User: The target is NadR/Ttd14 AAA domain-containing protein.

Target sequence: MAGGDDCLLKKKRSIAMNGRVVISGCSGGGKSTLLTELKTRGHTVVEEPGRRIIAEETARGGTALPWVNLAAFLHRAIELALSDHAAATALDGWVFFDRGLIDAASALEALTGEPVLRPLSATHRYHPKMFLAPPWPEIYVTDVDRKHGFDIAVAEYERLAKTYPALGYEMLPLPKTAVAARADFVLSSLIT

Starting minibinder: MKSEFKFPKGVSPEDIENTAKVLKKLIKFNKKELKKSKGNPEIRKELKERIQRLAEMLKELFKQ

This is the structural model for those sequences.
Amino acid sequence: MAGGDDCLLKKKRSIAMNGRVVISGCSGGGKSTLLTELKTRGHTVVEEPGRRIIAEETARGGTALPWVNLAAFLHRAIELALSDHAAATALDGWVFFDRGLIDAASALEALTGEPVLRPLSATHRYHPKMFLAPPWPEIYVTDVDRKHGFDIAVAEYERLAKTYPALGYEMLPLPKTAVAARADFVLSSLIT
Amino acid sequence: MKSEFKFPKGVSPEDIENTAKVLKKLIKFNKKELKKSKGNPEIRKELKERIQRLAEMLKELFKQ
Repeated sequence: MAGGDDCLLKKKRSIAMNGRVVISGCSGGGKSTLLTELKTRGHTVVEEPGRRIIAEETARGGTALPWVNLAAFLHRAIELALSDHAAATALDGWVFFDRGLIDAASALEALTGEPVLRPLSATHRYHPKMFLAPPWPEIYVTDVDRKHGFDIAVAEYERLAKTYPALGYEMLPLPKTAVAARADFVLSSLIT
Repeated sequence: MKSEFKFPKGVSPEDIENTAKVLKKLIKFNKKELKKSKGNPEIRKELKERIQRLAEMLKELFKQ
């Protein structure tokens, strides 16, 4: 427990780390709040490709939106995730990705039937541990339109929970706890 | 940030070939979107830049 142990842990993280850590999961499971907490603690966070695309298309009147042209949206998400993955090579420490290439490629493959996921995943690796926000009924915002959205969130979680391990990742479900404890869970799991 | 992208070492020849096929399909899709985007210069510029980045990735894939 001496200072030498603390120094050794820092060196092990620096030496062994593929620092690109994916946090994914269903909508409404508290993922955004967790990523904000990690950023407040000083870690680099890469914003979700889909959110960035929606904001840009909405601002410029574009049509690459999931409800207008899903294929165009997903192709753009893959390109953006590829760019984000490459850009993180130059960064020190952990870089937390709010979703990533696997999420977008899995969705495009499901839409088109074209086998894009395995090749892109093999050539663009993230940290072996990744985190998945489970469906969380107690915090899921409910209104008439969102009742059916929770079932969709459960299905998305279940698909991702199969997809990431099939590509060689250790998937760790996020605990259903306060955001500070979630962030502690993520950081402690990365040093174990 | 470095602008240089490199693929991980030890990627199998099959994975390289399949990744190249995927990148070519992504380029083809974006070229089709470019043809549809007449009248929106901002979107056209972005599509051209996206195609260029994908083409650069394709070139780098074979430098392993």

Reply: All structures and binding outcomes here are predicted, not measured.

User: What happens with tyrosine in place of the binder's Met1, valine in place of Pro8 and methionine in place of Leu54?

Reply: Met1 has no steady contact, Pro8 grazes target Thr123, and Leu54 packs on target Glu79. The edits are predicted to be neutral, so the start remains the baseline. Tyr1 and Val8 make no lasting contact, while Met54, also hydrophobic, still meets Glu79.

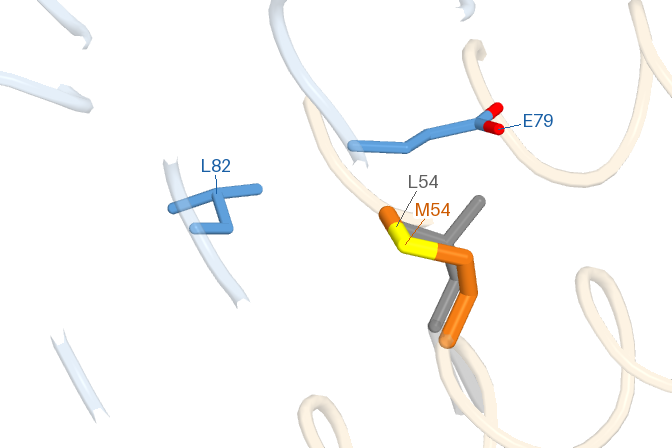
Methionine in place of Leu54, with the old side chain gray, the new orange, and target Glu79 and Leu82 blue. Only one of the repeated predictions is pictured each time, with dashes for its possible hydrogen bonds; some don't hold up in repeat predictions, and the text doesn't count them.

User: And histidine in place of Asp15?

Reply: Asp15, in the first helix, rests on target Ala122. The prediction is neutral. Histidine keeps that contact, which probably needs no charge.

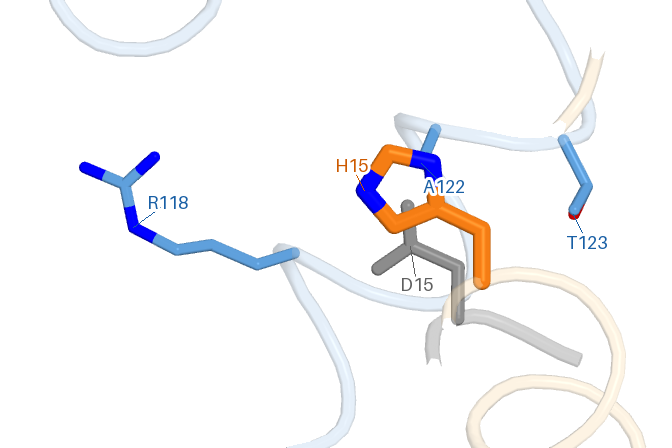
Histidine in place of Asp15, by target Arg118, Ala122 and Thr123.

User: What about glutamate in place of Asp15, isoleucine in place of Thr19 and methionine in place of Phe29?

Reply: Asp15 meets target Ala122, Thr19 hydrogen-bonds to target Pro119's backbone, and Phe29 packs on target Ala72 and His75. This is predicted to be strongly deleterious, with no reliable placement. Isoleucine lacks threonine's hydroxyl, a possible cause, but no edit is isolated.

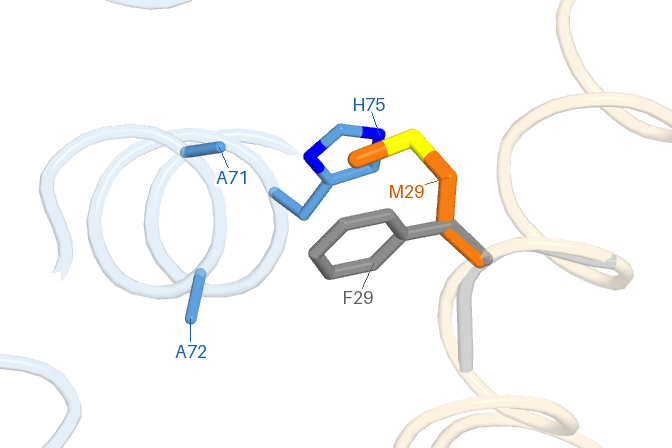
Methionine in place of Phe29, overlaid on the baseline pose by target Ala71, Ala72 and His75.

User: Methionine in place of Glu42?

Reply: Glu42, in the second helix, has no steady target contact. The edit is predicted to be neutral. Methionine only brushes target Arg60, apparently too lightly to matter.

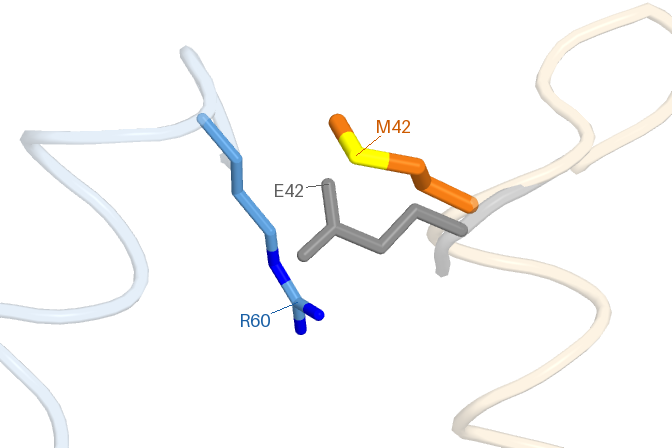
Methionine in place of Glu42, near target Arg60.

User: How about glycine in place of Leu26, leucine in place of Glu42 and asparagine in place of Arg50?

Reply: Leu26 packs on target His75, Glu42 is free, and Arg50 lies against target Arg76 and Glu79. The predicted effect is severely deleterious, leaving the pose uncertain. Glycine removes packing and tends to destabilize helices, which may contribute.

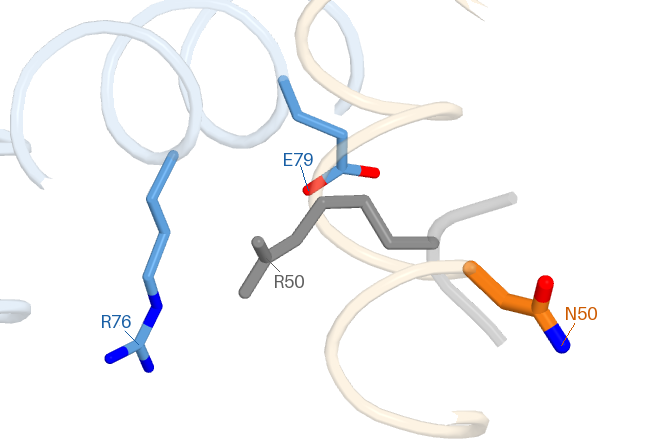
Asparagine in place of Arg50, overlaid on the baseline pose by target Arg76 and Glu79.

User: Tyrosine in place of Val11, glutamine in place of Phe29 and glutamate in place of Arg50?

Reply: Loop residue Val11 skims target Ala122 and Thr123, while Phe29 and Arg50 face the target helix running through His75 and Glu79. Together these are predicted to be highly deleterious. No dependable pose emerges, so contacts cannot explain why.

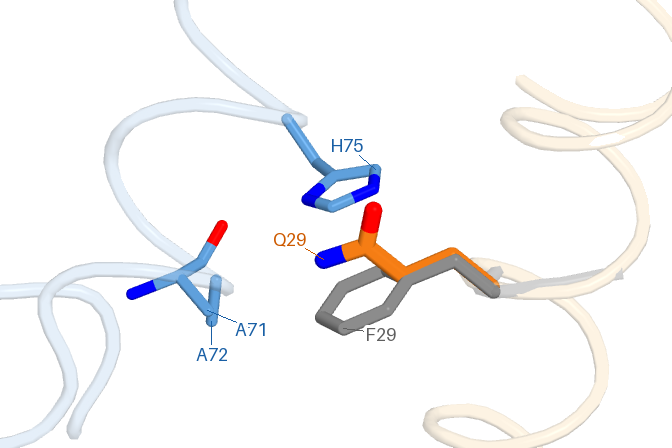
Glutamine in place of Phe29, overlaid on the baseline pose by target Ala71, Ala72 and His75.

User: What does asparagine in place of Arg50 do alone?

Reply: Arg50 packs on target Glu79 and Arg76, close to the latter's positive charge. The edit is predicted to be beneficial and enters the baseline. Asn50 still meets Glu79, binder Asn30 gains a hydrogen bond to that glutamate, and binder Arg53 reaches target Ser83. A shorter, uncharged side chain probably relieves repulsion from Arg76.

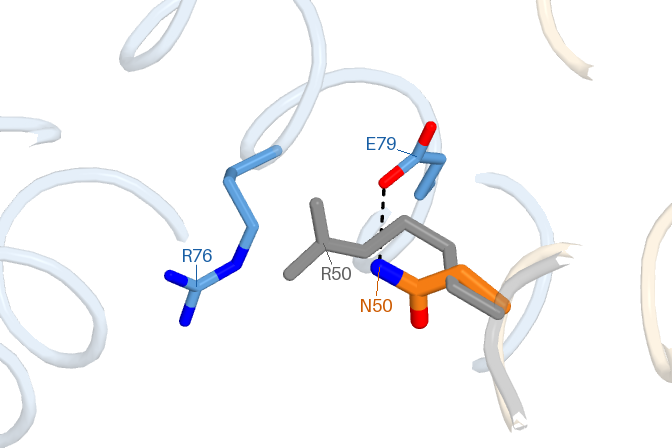
Asparagine in place of Arg50, beside target Arg76 and Glu79.

User: And lysine in place of Ser3, phenylalanine in place of Glu4 and serine in place of Lys6?

Reply: None of these N-terminal loop residues holds a steady target contact. The combination is predicted to be beneficial, and all three edits carry forward. Ser6 forms backbone-to-backbone hydrogen bonds with target Thr123 and Arg125, Phe4's backbone bonds to target His124, and Lys3 grazes target Ala86 and Thr89. Binder Phe5 and Pro8 gain packing too. The loop seems to settle along the target's backbone, though no single edit can take the credit.

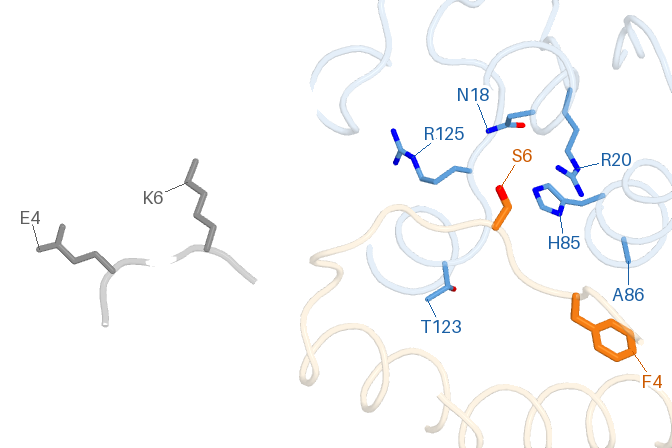
Serine in place of Lys6 and phenylalanine in place of Glu4, near target His85, Ala86, Thr123 and Arg125.

User: Aspartate in place of Ser6, glutamate in place of Asp15 and methionine in place of Phe29?

Reply: Ser6 pairs with the target's backbone, Asp15 now forms a salt bridge with target Arg118, and Phe29 packs on target Ala72 and His75. The set is predicted to be strongly deleterious, without a trustworthy pose. Glutamate keeps the charge, but its extra length might fit poorly.

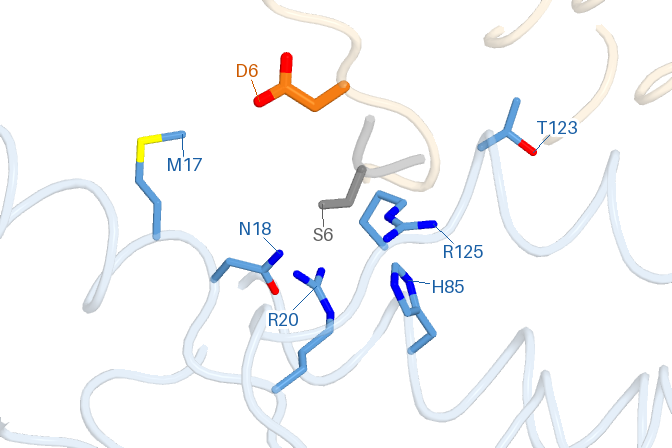
Aspartate in place of Ser6, overlaid on the baseline pose by target Arg20, Thr123 and Arg125.

User: What about valine in place of Phe4, tyrosine in place of Asn18 and isoleucine in place of Thr19?

Reply: Phe4's backbone bonds to target His124, Asn18 rests on target Pro119, and Thr19 hydrogen-bonds to both Pro119 and target Thr123. The prediction is sharply deleterious, and the placement is unreliable. Losing Thr19's hydroxyl is again a plausible cause.

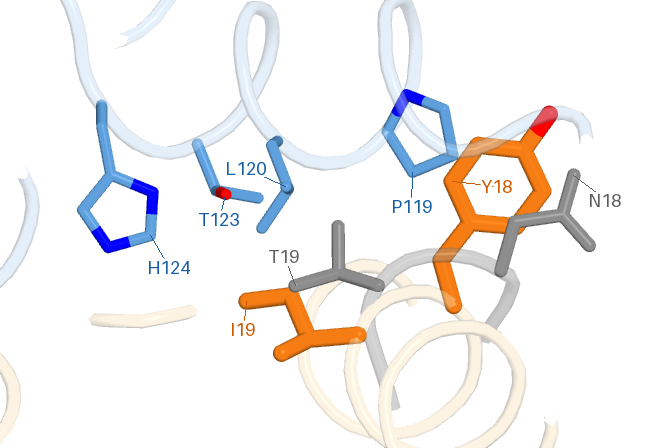
Isoleucine in place of Thr19 and tyrosine in place of Asn18, near target Pro119, Leu120 and Thr123.

User: Arginine back in place of Asn50?

Reply: Asn50 packs on target Glu79. Reverting it is predicted to be deleterious. Arginine again sits close to target Arg76, and binder Glu46 loses its packing there, supporting the idea of charge repulsion.

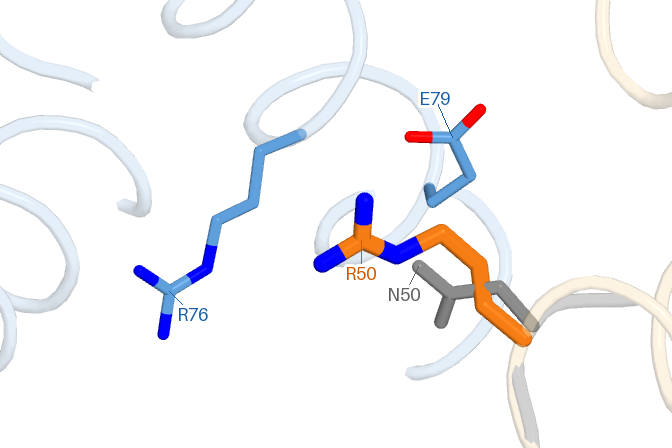
Arginine in place of Asn50, beside target Arg76 and Glu79.

User: Methionine in place of Ser6, isoleucine in place of Thr19 and leucine in place of Ile43?

Reply: Ser6 and Thr19 both hydrogen-bond to the target loop and helix around Thr123, and Ile43 packs on target Arg60. These edits are predicted to be heavily deleterious, with no convincing pose. Isoleucine at 19 recurs as a suspect, though never alone.

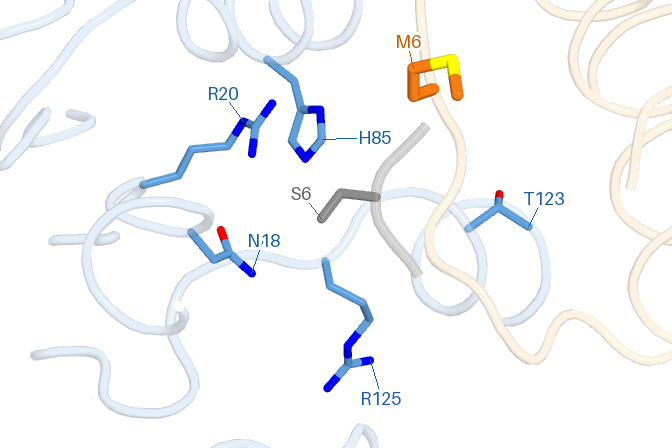
Methionine in place of Ser6, overlaid on the baseline pose by target His85, Thr123 and Arg125.

User: How about methionine in place of Lys3, tyrosine in place of Phe29 and phenylalanine in place of Leu54?

Reply: Lys3 brushes target Ala86 and Thr89, Phe29 meets target Ala72 and His75, and Leu54 meets target Glu79. The outcome is predicted to be strongly deleterious. Met3 makes no steady contact, Tyr29 only skims Ala72 and Glu79, and Phe54 packs on Glu79 and target Leu82. The binder shifts and Ser6 loses its backbone bonds, perhaps because of the added bulk.

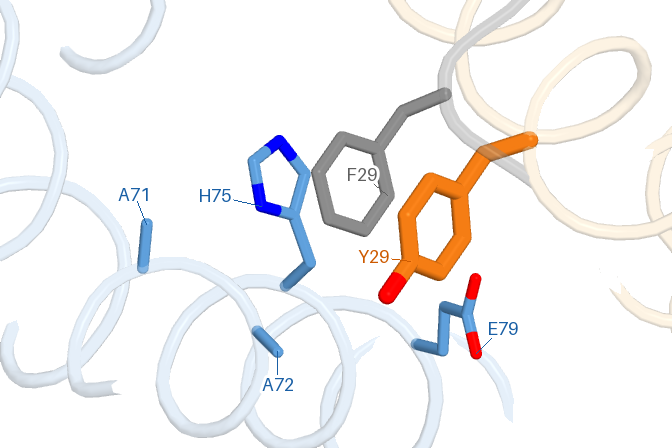
Tyrosine in place of Phe29, near target Ala72, His75 and Glu79.

User: Valine in place of Pro8, aspartate in place of Glu42 and serine in place of Leu54?

Reply: Pro8 packs on target Arg125, Glu42 grazes target Arg60, and Leu54 rests on target Glu79. A large deleterious effect is predicted, and the pose is unresolved. Serine may be too small and polar for a position that tolerates methionine.

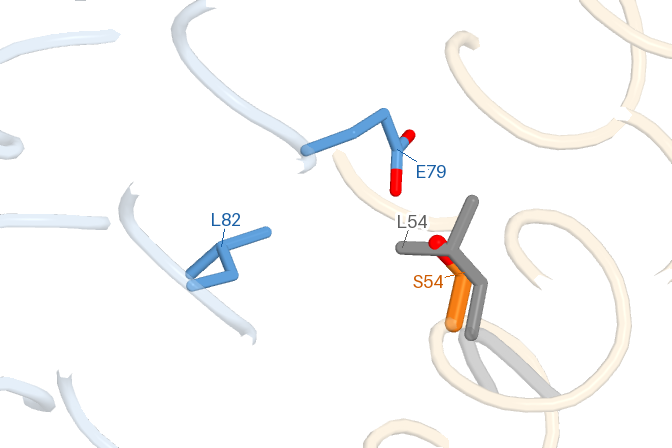
Serine in place of Leu54, overlaid on the baseline pose by target Glu79 and Leu82.

User: Serine in place of Lys3, lysine in place of Ser6 and arginine in place of Asn50?

Reply: Lys3 skims target Ala86 and Thr89, Ser6 bonds to target Thr123 and Arg125, and Asn50 meets target Glu79. These reversions are predicted to be severely deleterious. Arg50 forms a salt bridge with Glu79 but again neighbors target Arg76. The pose shifts and positions 3 and 6 lose contact, suggesting that Phe4 alone cannot hold the loop.

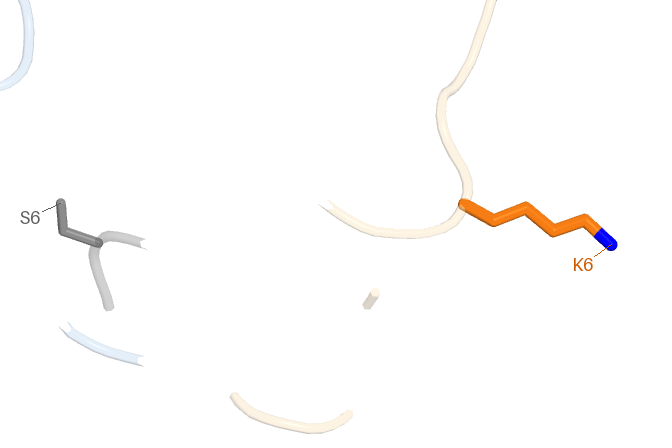
Lysine in place of Ser6, with no target residue close enough to draw.

User: Isoleucine in place of Val11, alanine in place of Asn30 and arginine in place of Glu42?

Reply: Val11 grazes target Ala122, Asn30 hydrogen-bonds to target Glu79, and Glu42 brushes target Arg60. They are predicted to be highly deleterious together. Ile11 packs on target Thr123, Ala30 just reaches Glu79, and Arg42 skims target Glu56. The hydrogen bonds of Asn30 and Ser6 disappear, probably outweighing the new packing.

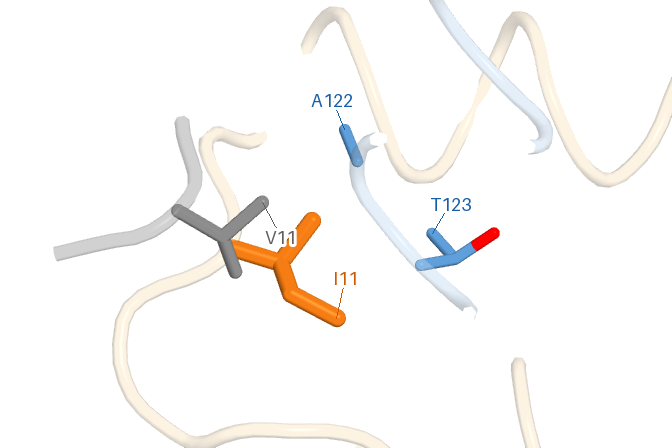
Isoleucine in place of Val11, by target Ala122 and Thr123.

User: What does methionine in place of Phe29 do alone?

Reply: Phe29 packs on target Ala72 and His75. The edit is predicted to be neutral and is not kept. Methionine retains His75, and binder Leu26 also packs there, so an aromatic ring seems dispensable.

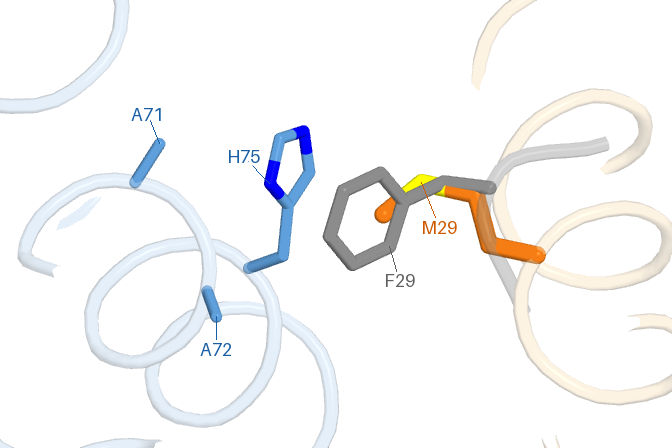
Methionine in place of Phe29, by target Ala71, Ala72 and His75.

User: And tyrosine in place of Phe7, glutamate in place of Asp15 and methionine in place of Phe29?

Reply: Phe7 packs on target Thr123, Asp15 pairs with target Arg118, and Phe29 meets target Ala72 and His75. This design is predicted to be strongly deleterious, with no credible pose. Since Met29 alone is tolerated, Tyr7, Glu15 or the combination is probably responsible.

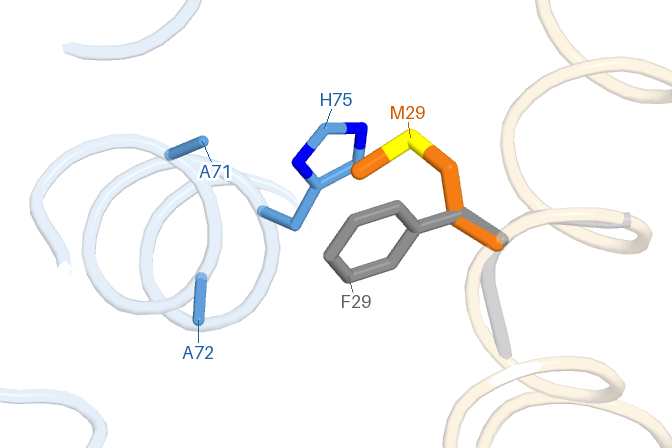
Methionine in place of Phe29, overlaid on the baseline pose by target Ala71, Ala72 and His75.

User: Which design is best overall?

Reply: The baseline carrying Lys3, Phe4, Ser6 and Asn50, which is predicted to bind far better than the start, with a confident interface.

Final sequence: MKKFFSFPKGVSPEDIENTAKVLKKLIKFNKKELKKSKGNPEIRKELKENIQRLAEMLKELFKQ

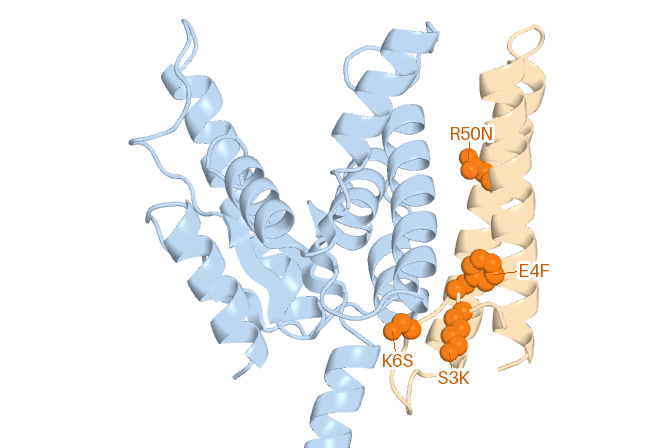
The final complex, with the target pale blue, the binder pale orange and the changed side chains as orange spheres.

User: What does this target want from a binder?

Reply: The predictions favor an N-terminal loop whose backbone bonds to target Thr123, His124 and Arg125, with serine at 6 and packing from Phe5, Phe7 and Pro8. In the first helix, they favor Asp15 by target Arg118, Thr19's hydroxyl by target Pro119, hydrophobic Val22 on target Val116 and Leu120, Lys25 by target Glu114, and phenylalanine or methionine at 29. Target Glu79 takes a hydrogen bond from Asn30, a salt bridge from Arg53 and packing from Leu54, while binder Glu46 pairs with target Arg60 and Arg76.

The clearest lesson is to put uncharged asparagine at 50 and avoid arginine beside target Arg76. Glutamate at 15, isoleucine at 19 and replacements for Ser6 also look unfavorable, though the evidence comes only from combined edits.